Biochemist: The target is a histidine kinase dimerization/phospho-acceptor domain-containing protein from Gammaproteobacteria, with this sequence: IAQSALRTQMVNELEHAKVTSETERLRSALLYSVSHDLRSPLDSILGAADTLANSKAEMTEQDQQDLLETLHLEGESLHRSIPTLLDMT

The starting design is a 94-residue minibinder: SRAERAVRRVERKADELRRAAASGDAPDASDIVDLLRLIRRDADDLIDDFDDDDDDDDTFEEVIAFIELLIDILRGVLEEFVSAARRRRRRRRR

Predicted structure:
């Protein structure tokens, strides 16, 4: 009986460690998924800003306005992602 | 913590851009690029470090809060940049 109780306690401790490890993996996977989902709008913003900084002489006024609109729209996309992150926590 | 230090780095850069804008020197596109590169580096490092064993005091919740705060900071700076750029273009059309 005492031997059985100790064995049961040891099995419970091992199962708890496995659940904790799986939770840690799920949290890491969620962070990478969030980073991945944010990467597209961040890359678009970076590309538009970089083009505005480095290619001014080759752009029409309309091209510049299109890039500014891209910055505005992708910035709004980032804003919408914030409520999703809060729901995950 | 590591996340708090990263936030302070990004906030310091954003404050520099805001102070320049208040003096009439609105941020230009290269300033936005610099801020974006800082944010991506710090976020990637924090997520990678979270996946590593045991080095840091940052929790999952702290890393999420850091990412949300950096996005808020970036969005605010972007709005200022776009607004200032659009005001300058309208003046030149006269």
């Amino acid at each position: 009986i005492a031997q059985s109780a100790l064995r049961t306690q040891m099995v419970n401790e091992l199962e708890h460690a496995k659940v904790t490890s799986e939770t840690e993996r799920l949290r890491s996977a969620l962070l990478y998924s969030v980073s991945h989902d944010l990467r597209s709008p961040l890359d678009s913003i970076l590309g538009a800003a970089d083009t505005l900084a480095n290619s001014k002489a080759e752009m029409t006024e309309q091209d510049q306005q299109d890039l500014l609109e891209t910055l505005h729209l992708e910035g709004e996309s980032l804003h919408r992602s914030i409520p999703t992150l809060l729901d995950m926590t | 913590s590591r996340a708090e230090r990263a936030v302070r780095r990004v906030e310091r850069k954003a404050d520099e851009l805001r102070r320049a804008a208040a003096s009439g020197d609105a941020p230009d596109a290269s300033d936005i690029v610099d801020l974006l590169r800082l944010i991506r580096r710090d976020a990637d490092d924090l997520i990678d470090d979270f996946d590593d064993d045991d080095d840091d005091d940052d929790t999952f919740e702290e890393v999420i809060a850091f990412i949300e705060l950096l996005i808020d900071i970036l969005r605010g700076v972007l709005e200022e940049f776009v607004s200032a750029a659009r005001r300058r273009r309208r003046r030149r059309r006269r």

How does it sit on the target?

Structural biologist: Its second and third helices lie along the target's helices, covering a hydrophobic strip that includes target L31, I45, L71 and L78. Polar contacts flank the strip, such as salt bridges from binder R40 to target D43 and binder E61 to target R27. All the structures and outcomes here are computed predictions, untested by experiment. Each trial mutates the best design so far, which we call the reference.

Biochemist: Should D51V go into the affinity-maturation round?

Structural biologist: It's optional; predicted binding seems unaffected, so the reference stays. On helix 2, D51 hydrogen-bonds to target S28 and rests against target Y32. Valine gives up the bond but touches both, suggesting that the bond is dispensable.

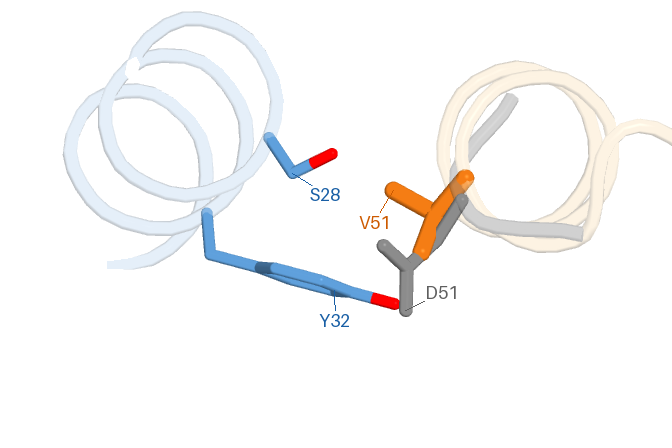
D51V beside target S28 and Y32, with the old side chain gray, the new one orange and target residues blue. Throughout, dashed lines are the polar contacts of just the one model drawn; only those that persist from model to model count as bonds in the text.

Biochemist: Suppose I claim that E79R binds better than the reference. Do you agree?

Structural biologist: I agree, it is predicted to bind better, and it becomes the reference. E79, on helix 3, puts a negative charge near target E76. Arginine turns that likely repulsion into a salt bridge.

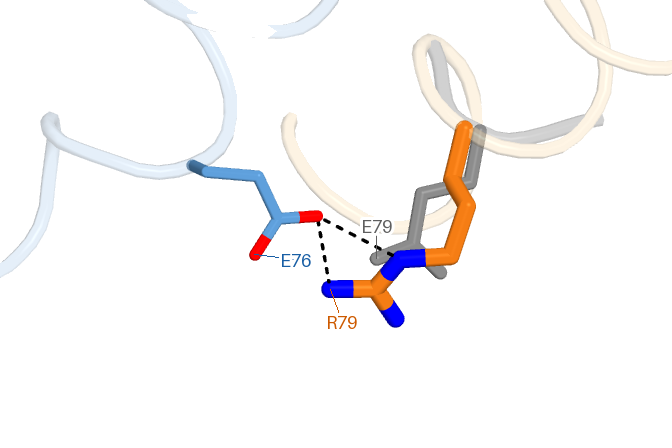
E79R beside target E76.

Biochemist: Rank I47->N + D51->L against the reference. Which binds more strongly?

Structural biologist: The reference is predicted to, and we keep it. On helix 2, I47 lies against target L31 and S35, while D51 bonds to target S28. The variant cannot be placed reliably, so its contacts are unknown. Since position 51 tolerates valine, I suspect the polar asparagine, though this trial doesn't isolate it.

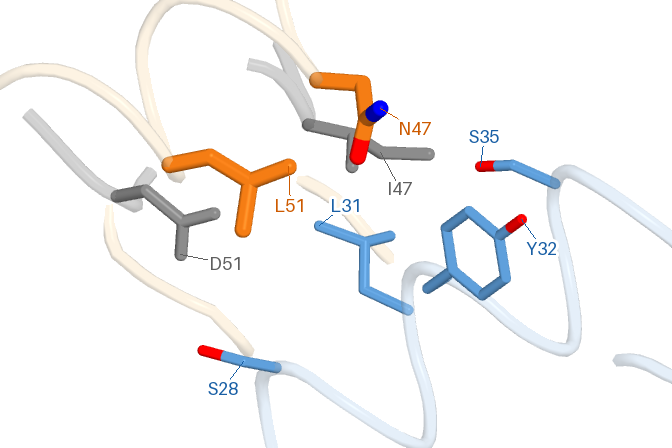
I47->N + D51->L with target S28, L31, Y32 and S35.

Biochemist: Should L36->V + I71->V + F81->Y go forward?

Structural biologist: Yes; the set seems to boost predicted binding greatly and becomes the reference. On helix 2, position 36 keeps target L46 and trades target I45 for L42. On helix 3, V71 meets target L38, L78 and I82, just as isoleucine does. Y81 adds target L68 to phenylalanine's contacts with target L52 and L71, and binder F60 gains target M88. Smaller side chains may let the helices settle together, but no single mutation can take the credit.

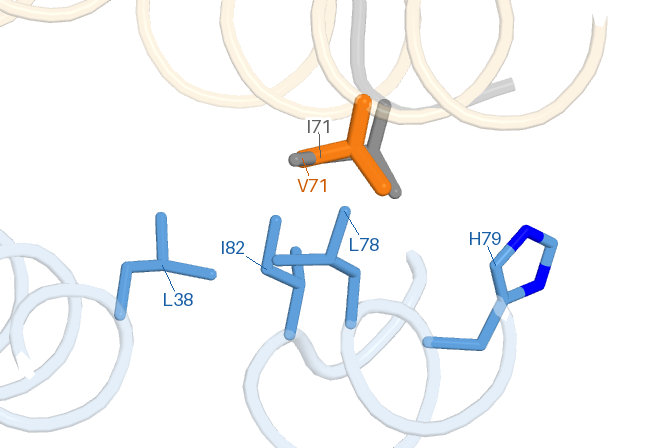
I71->V among target L38, L78, H79 and I82.

Biochemist: My claim is that F50->Y + R89->L beats the reference. Agree or disagree?

Structural biologist: Agree; modelled binding improves, and both mutations carry forward. On helix 2, tyrosine keeps the ring against target R27 and L31, loses target S28 and adds a hydrogen bond to target E24. On helix 3, L89 lies along target Q64 and Q65, replacing arginine's salt bridge to target E61 and hydrogen bond to Q64. Either change could supply the gain.

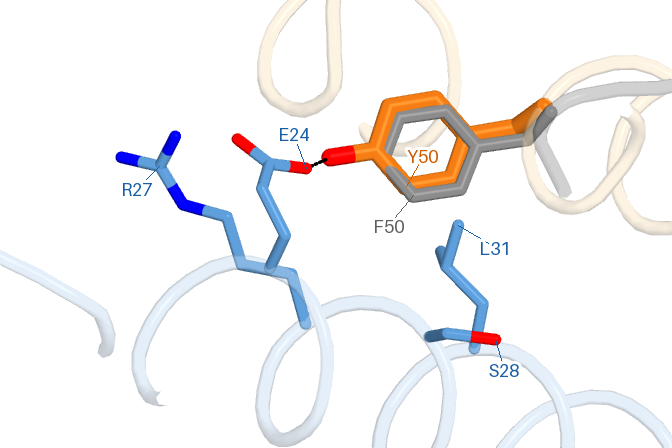
F50->Y with target E24, R27, S28 and L31.

Biochemist: Which binds more strongly, I32->L + D51->F + D72->S or the reference?

Structural biologist: Neither; they look equivalent in the predictions, so the reference stands. Either side chain at binder position 32 touches target A49. F51 exchanges aspartate's hydrogen bond and its contact with target Y32 for packing against target S28 and L31. Binder position 72 has no consistent partner before or after.

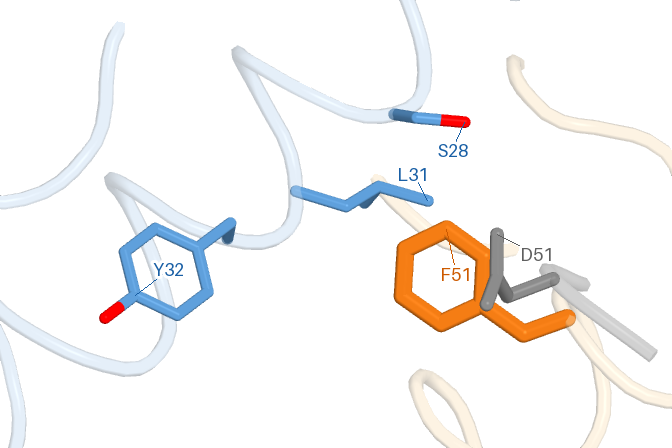
D51->F with target S28, L31 and Y32.

Biochemist: Does Y50->P + R75->Y + L78->Q belong in the maturation round?

Structural biologist: No; it is expected to undermine binding. Proline loses tyrosine's hold on target E24, R27 and L31 and may distort helix 2. On helix 3, Q78 gives up leucine's hydrophobic contact with target I45. Y75 still meets target G75 and H79, but its hydrogen bond moves from H79 to target E76. The losses at binder positions 50 and 78 seem the likelier causes.

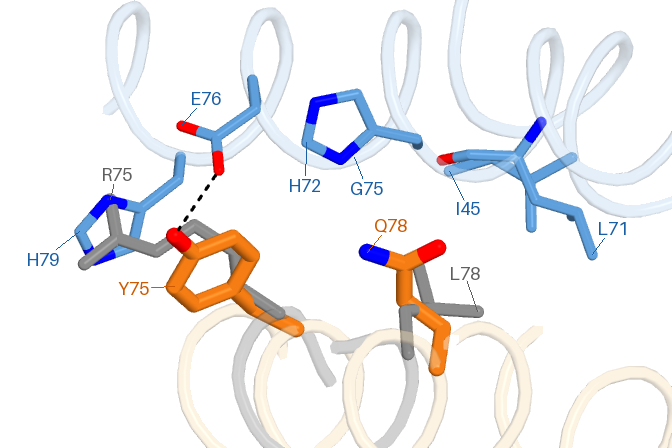
R75->Y + L78->Q with target I45, L71, H72, G75, E76 and H79.

Biochemist: Would you agree that I47->L + Y81->P is a better binder than the reference?

Structural biologist: I disagree; its computed binding is far worse. In the reference, I47 covers target L31, Y32 and S35, and Y81 covers target L68 and L71. The variant has no dependable arrangement to compare. Proline inside helix 3 is a plausible culprit, although leucine's different branching could matter too.

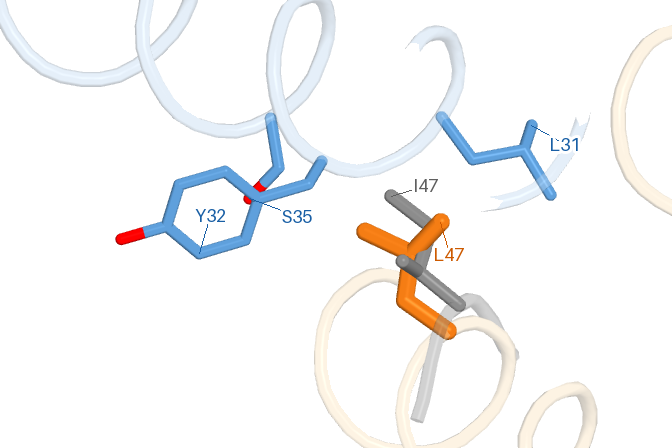
I47->L with target L31, Y32 and S35.

Biochemist: How does R75->A + G76->D rank against the reference?

Structural biologist: They look equivalent in predicted binding, so neither mutation is kept. A75 only grazes the target and loses arginine's hydrogen bond to target H79, but binder D72 picks up a bond to that histidine, perhaps compensating. Binder position 76 makes no lasting contact either way.

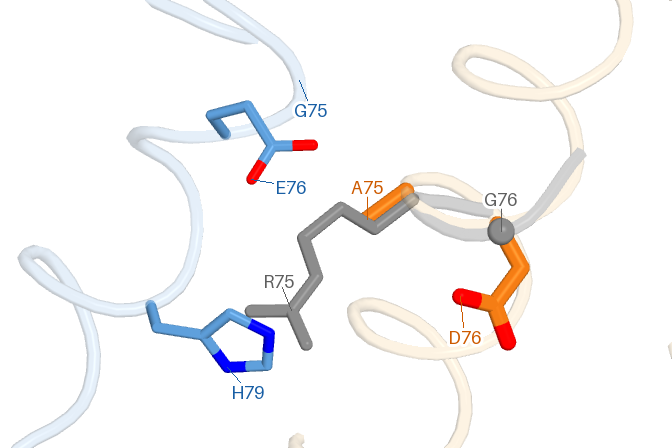
R75->A + G76->D near target G75, E76 and H79.

Biochemist: Should we take Y50->K forward?

Structural biologist: No; it seems to weaken modelled binding. Lysine retains target L31 but loses the bond to target E24 and the packing against R27. Binder I47, D48 and D51 also let go of target Y32. A broad ring probably seats this end of helix 2 better than a flexible chain does.

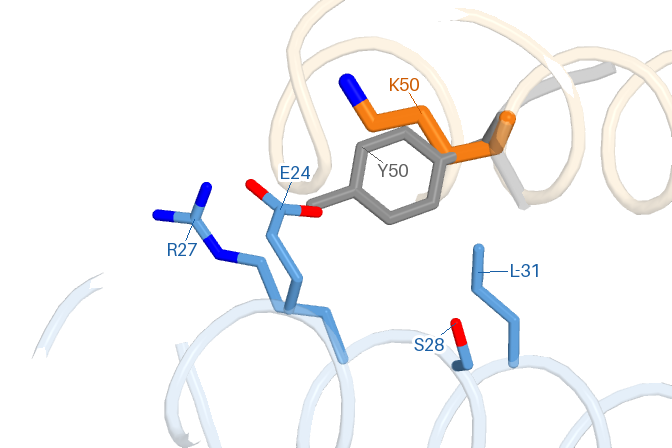
Y50->K with target E24, R27, S28 and L31.

Biochemist: Say I claim that D55->A improves on the reference.

Structural biologist: I'd disagree; predicted binding is about equal, and D55 stays. It sits in a binder loop, where neither aspartate nor alanine consistently reaches the target.

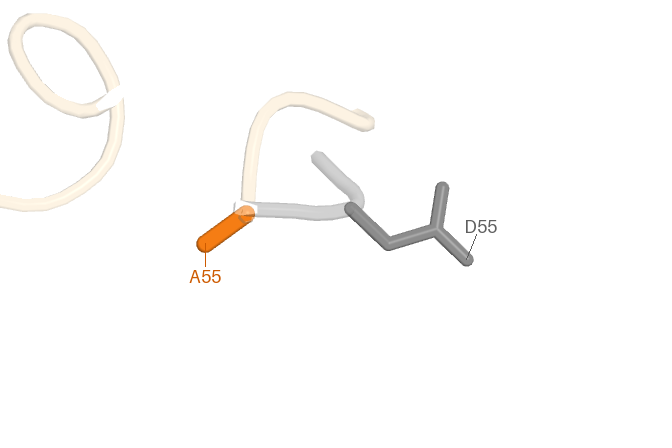
D55->A, with no target residue near enough to draw.

Biochemist: Between R40->M and the reference, which is stronger?

Structural biologist: Neither, by prediction, so R40 remains. Methionine preserves this helix 2 contact with target L42 while losing the salt bridge to target D43. That charge pair apparently adds little, or methionine's packing makes up for it.

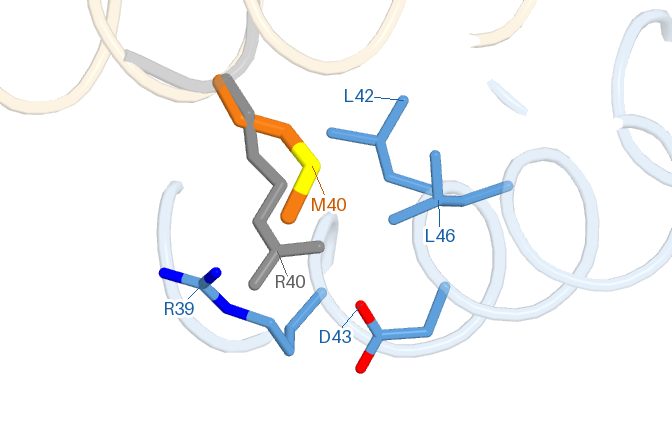
R40->M with target R39, L42, D43 and L46.

Biochemist: Should Y50->P + A85->G enter the maturation round?

Structural biologist: No; it is predicted to reduce binding. Proline again gives up target E24, R27 and L31, and neighbouring binder residues lose target Y32. On helix 3, glycine only brushes target L68, where alanine sits snugly. Both new residues tend to destabilize helices, so both may contribute.

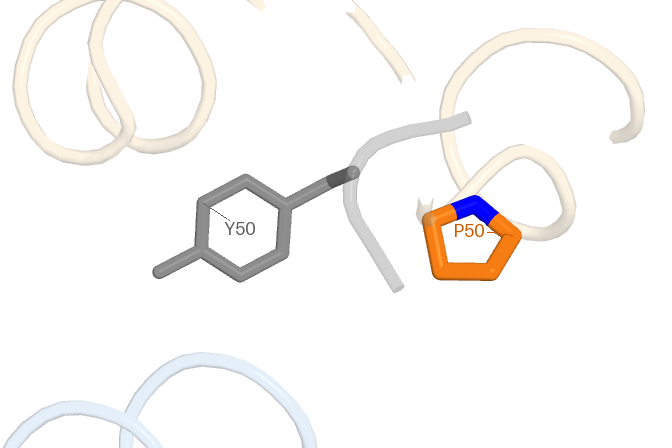
Y50->P, with the old binder laid onto the new pose and no target residue near enough to draw.

Biochemist: I propose that R40->M + E68->R outbinds the reference. Agreed?

Structural biologist: No, computed binding is about equal, and the reference holds. M40 again keeps target L42 without the salt bridge. On helix 3, E68 merely skims target I82 and T84, whereas arginine leans on I82 and hydrogen-bonds to the backbone of target P83. Those added contacts bring no evident net gain.

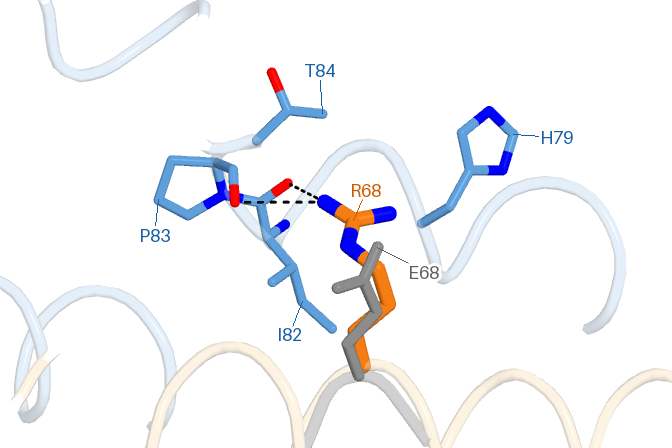
E68->R with target H79, I82, P83 and T84.

Biochemist: Rank R40->L + I67->M + Y81->R against the reference.

Structural biologist: The reference is predicted to bind far more strongly. L40 keeps target L42 but loses D43, and binder position 67 shifts from target I82 to V34. R81 abandons tyrosine's contacts with target L68 and L71. A charged side chain probably suits that leucine patch poorly, though the other mutations may share the blame.

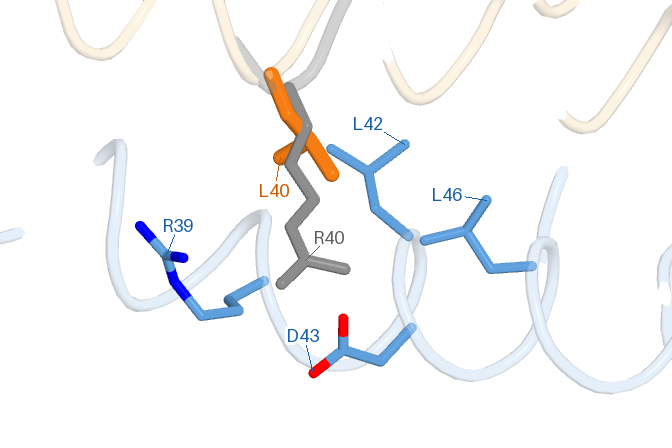
R40->L with target R39, L42, D43 and L46.

Biochemist: Is I64->M one for the maturation round?

Structural biologist: It's optional; expected binding is about the same, so I64 stays. Both side chains reach from helix 3 to target L31, L85 and M88, suggesting that this hydrophobic site accepts more than one shape.

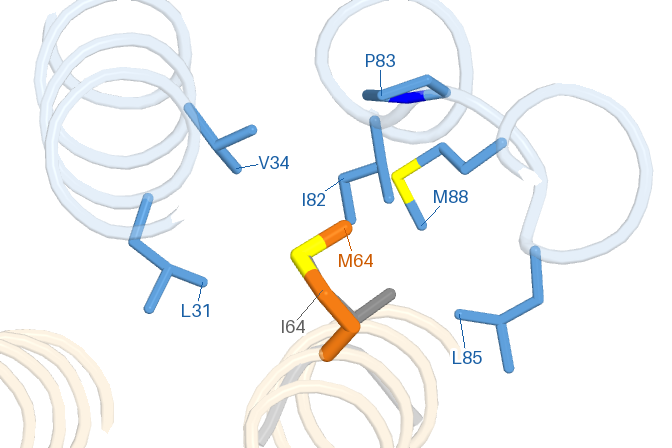
I64->M among target L31, V34, I82, P83, L85 and M88.

Biochemist: Agree or disagree: S30->Q + I47->N binds better than the reference?

Structural biologist: Disagree; it is modelled to bind worse and is dropped. Binder position 30 hardly reaches target A53 with either residue. N47 only skims target L31, Y32 and S35, which isoleucine covers well, and binder D44 and D48 lose their hydrogen bonds to target S35 and Y32. That again suggests position 47 needs hydrophobic bulk.

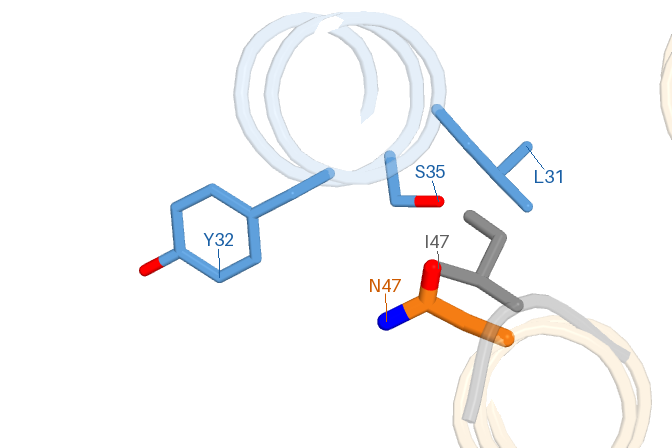
I47->N with target L31, Y32 and S35.

Biochemist: Which is stronger, A29->Q + R40->L + L74->A or the reference?

Structural biologist: The reference, by a large predicted margin. On helix 2, Q29 keeps alanine's partners, target A49, L52 and A53, while L40 loses the bridge to target D43. On helix 3, A74 scarcely reaches target L78, which leucine presses against. A cavity there or crowding at binder position 29 could explain the drop, but the effects can't be separated.

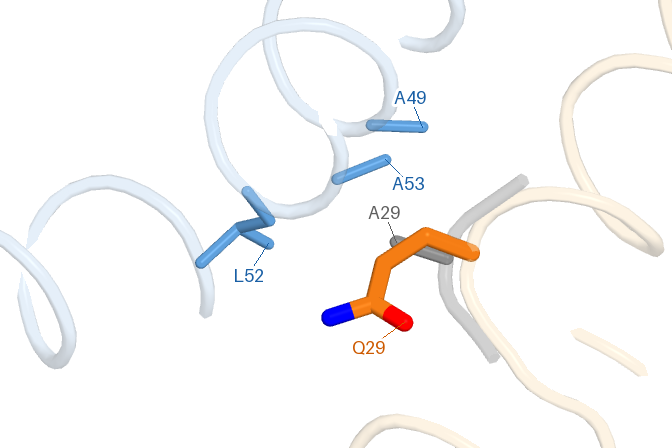
A29->Q with target A49, L52 and A53.

Biochemist: Which design comes out best overall?

Structural biologist: The one carrying L36->V + F50->Y + I71->V + E79->R + F81->Y + R89->L, which is predicted to bind far better than the start, with a confidently modelled interface. Its sequence is: SRAERAVRRVERKADELRRAAASGDAPDASDIVDLVRLIRRDADDLIDDYDDDDDDDDTFEEVIAFIELLVDILRGVLREYVSAARRRLRRRRR

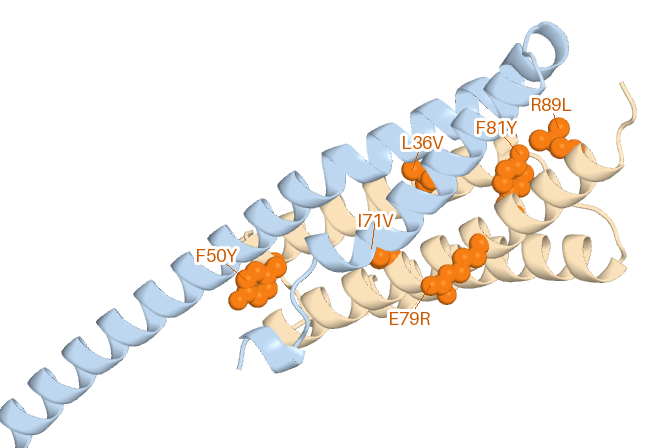
The final complex, with the target pale blue, the binder pale orange and side chains that differ from the start as orange spheres.

Biochemist: So what does this target want from a binder?

Structural biologist: The predictions favor a hydrophobic face spread over two helices. Binder I47, F60 and I64 gather around target L31, binder V71 and L74 meet target L78, and binder V36 meets target L42 and L46. They also favor an aromatic ring toward each end, with Y50 by target E24, R27 and L31, and Y81 on target L68 and L71. The only gain traced to a single mutation comes from a positive charge at binder position 79, opposite target E76.

Binder positions 51 and 55 look permissive, and methionine is tolerated at 40 and 64. The predictions argue against lysine at 50. With less certainty, because those mutations come in combinations, they also disfavor proline in the contact helices, polar or charged replacements at 47, 78 and 81 that give up hydrophobic packing, and shrinking L74 or A85.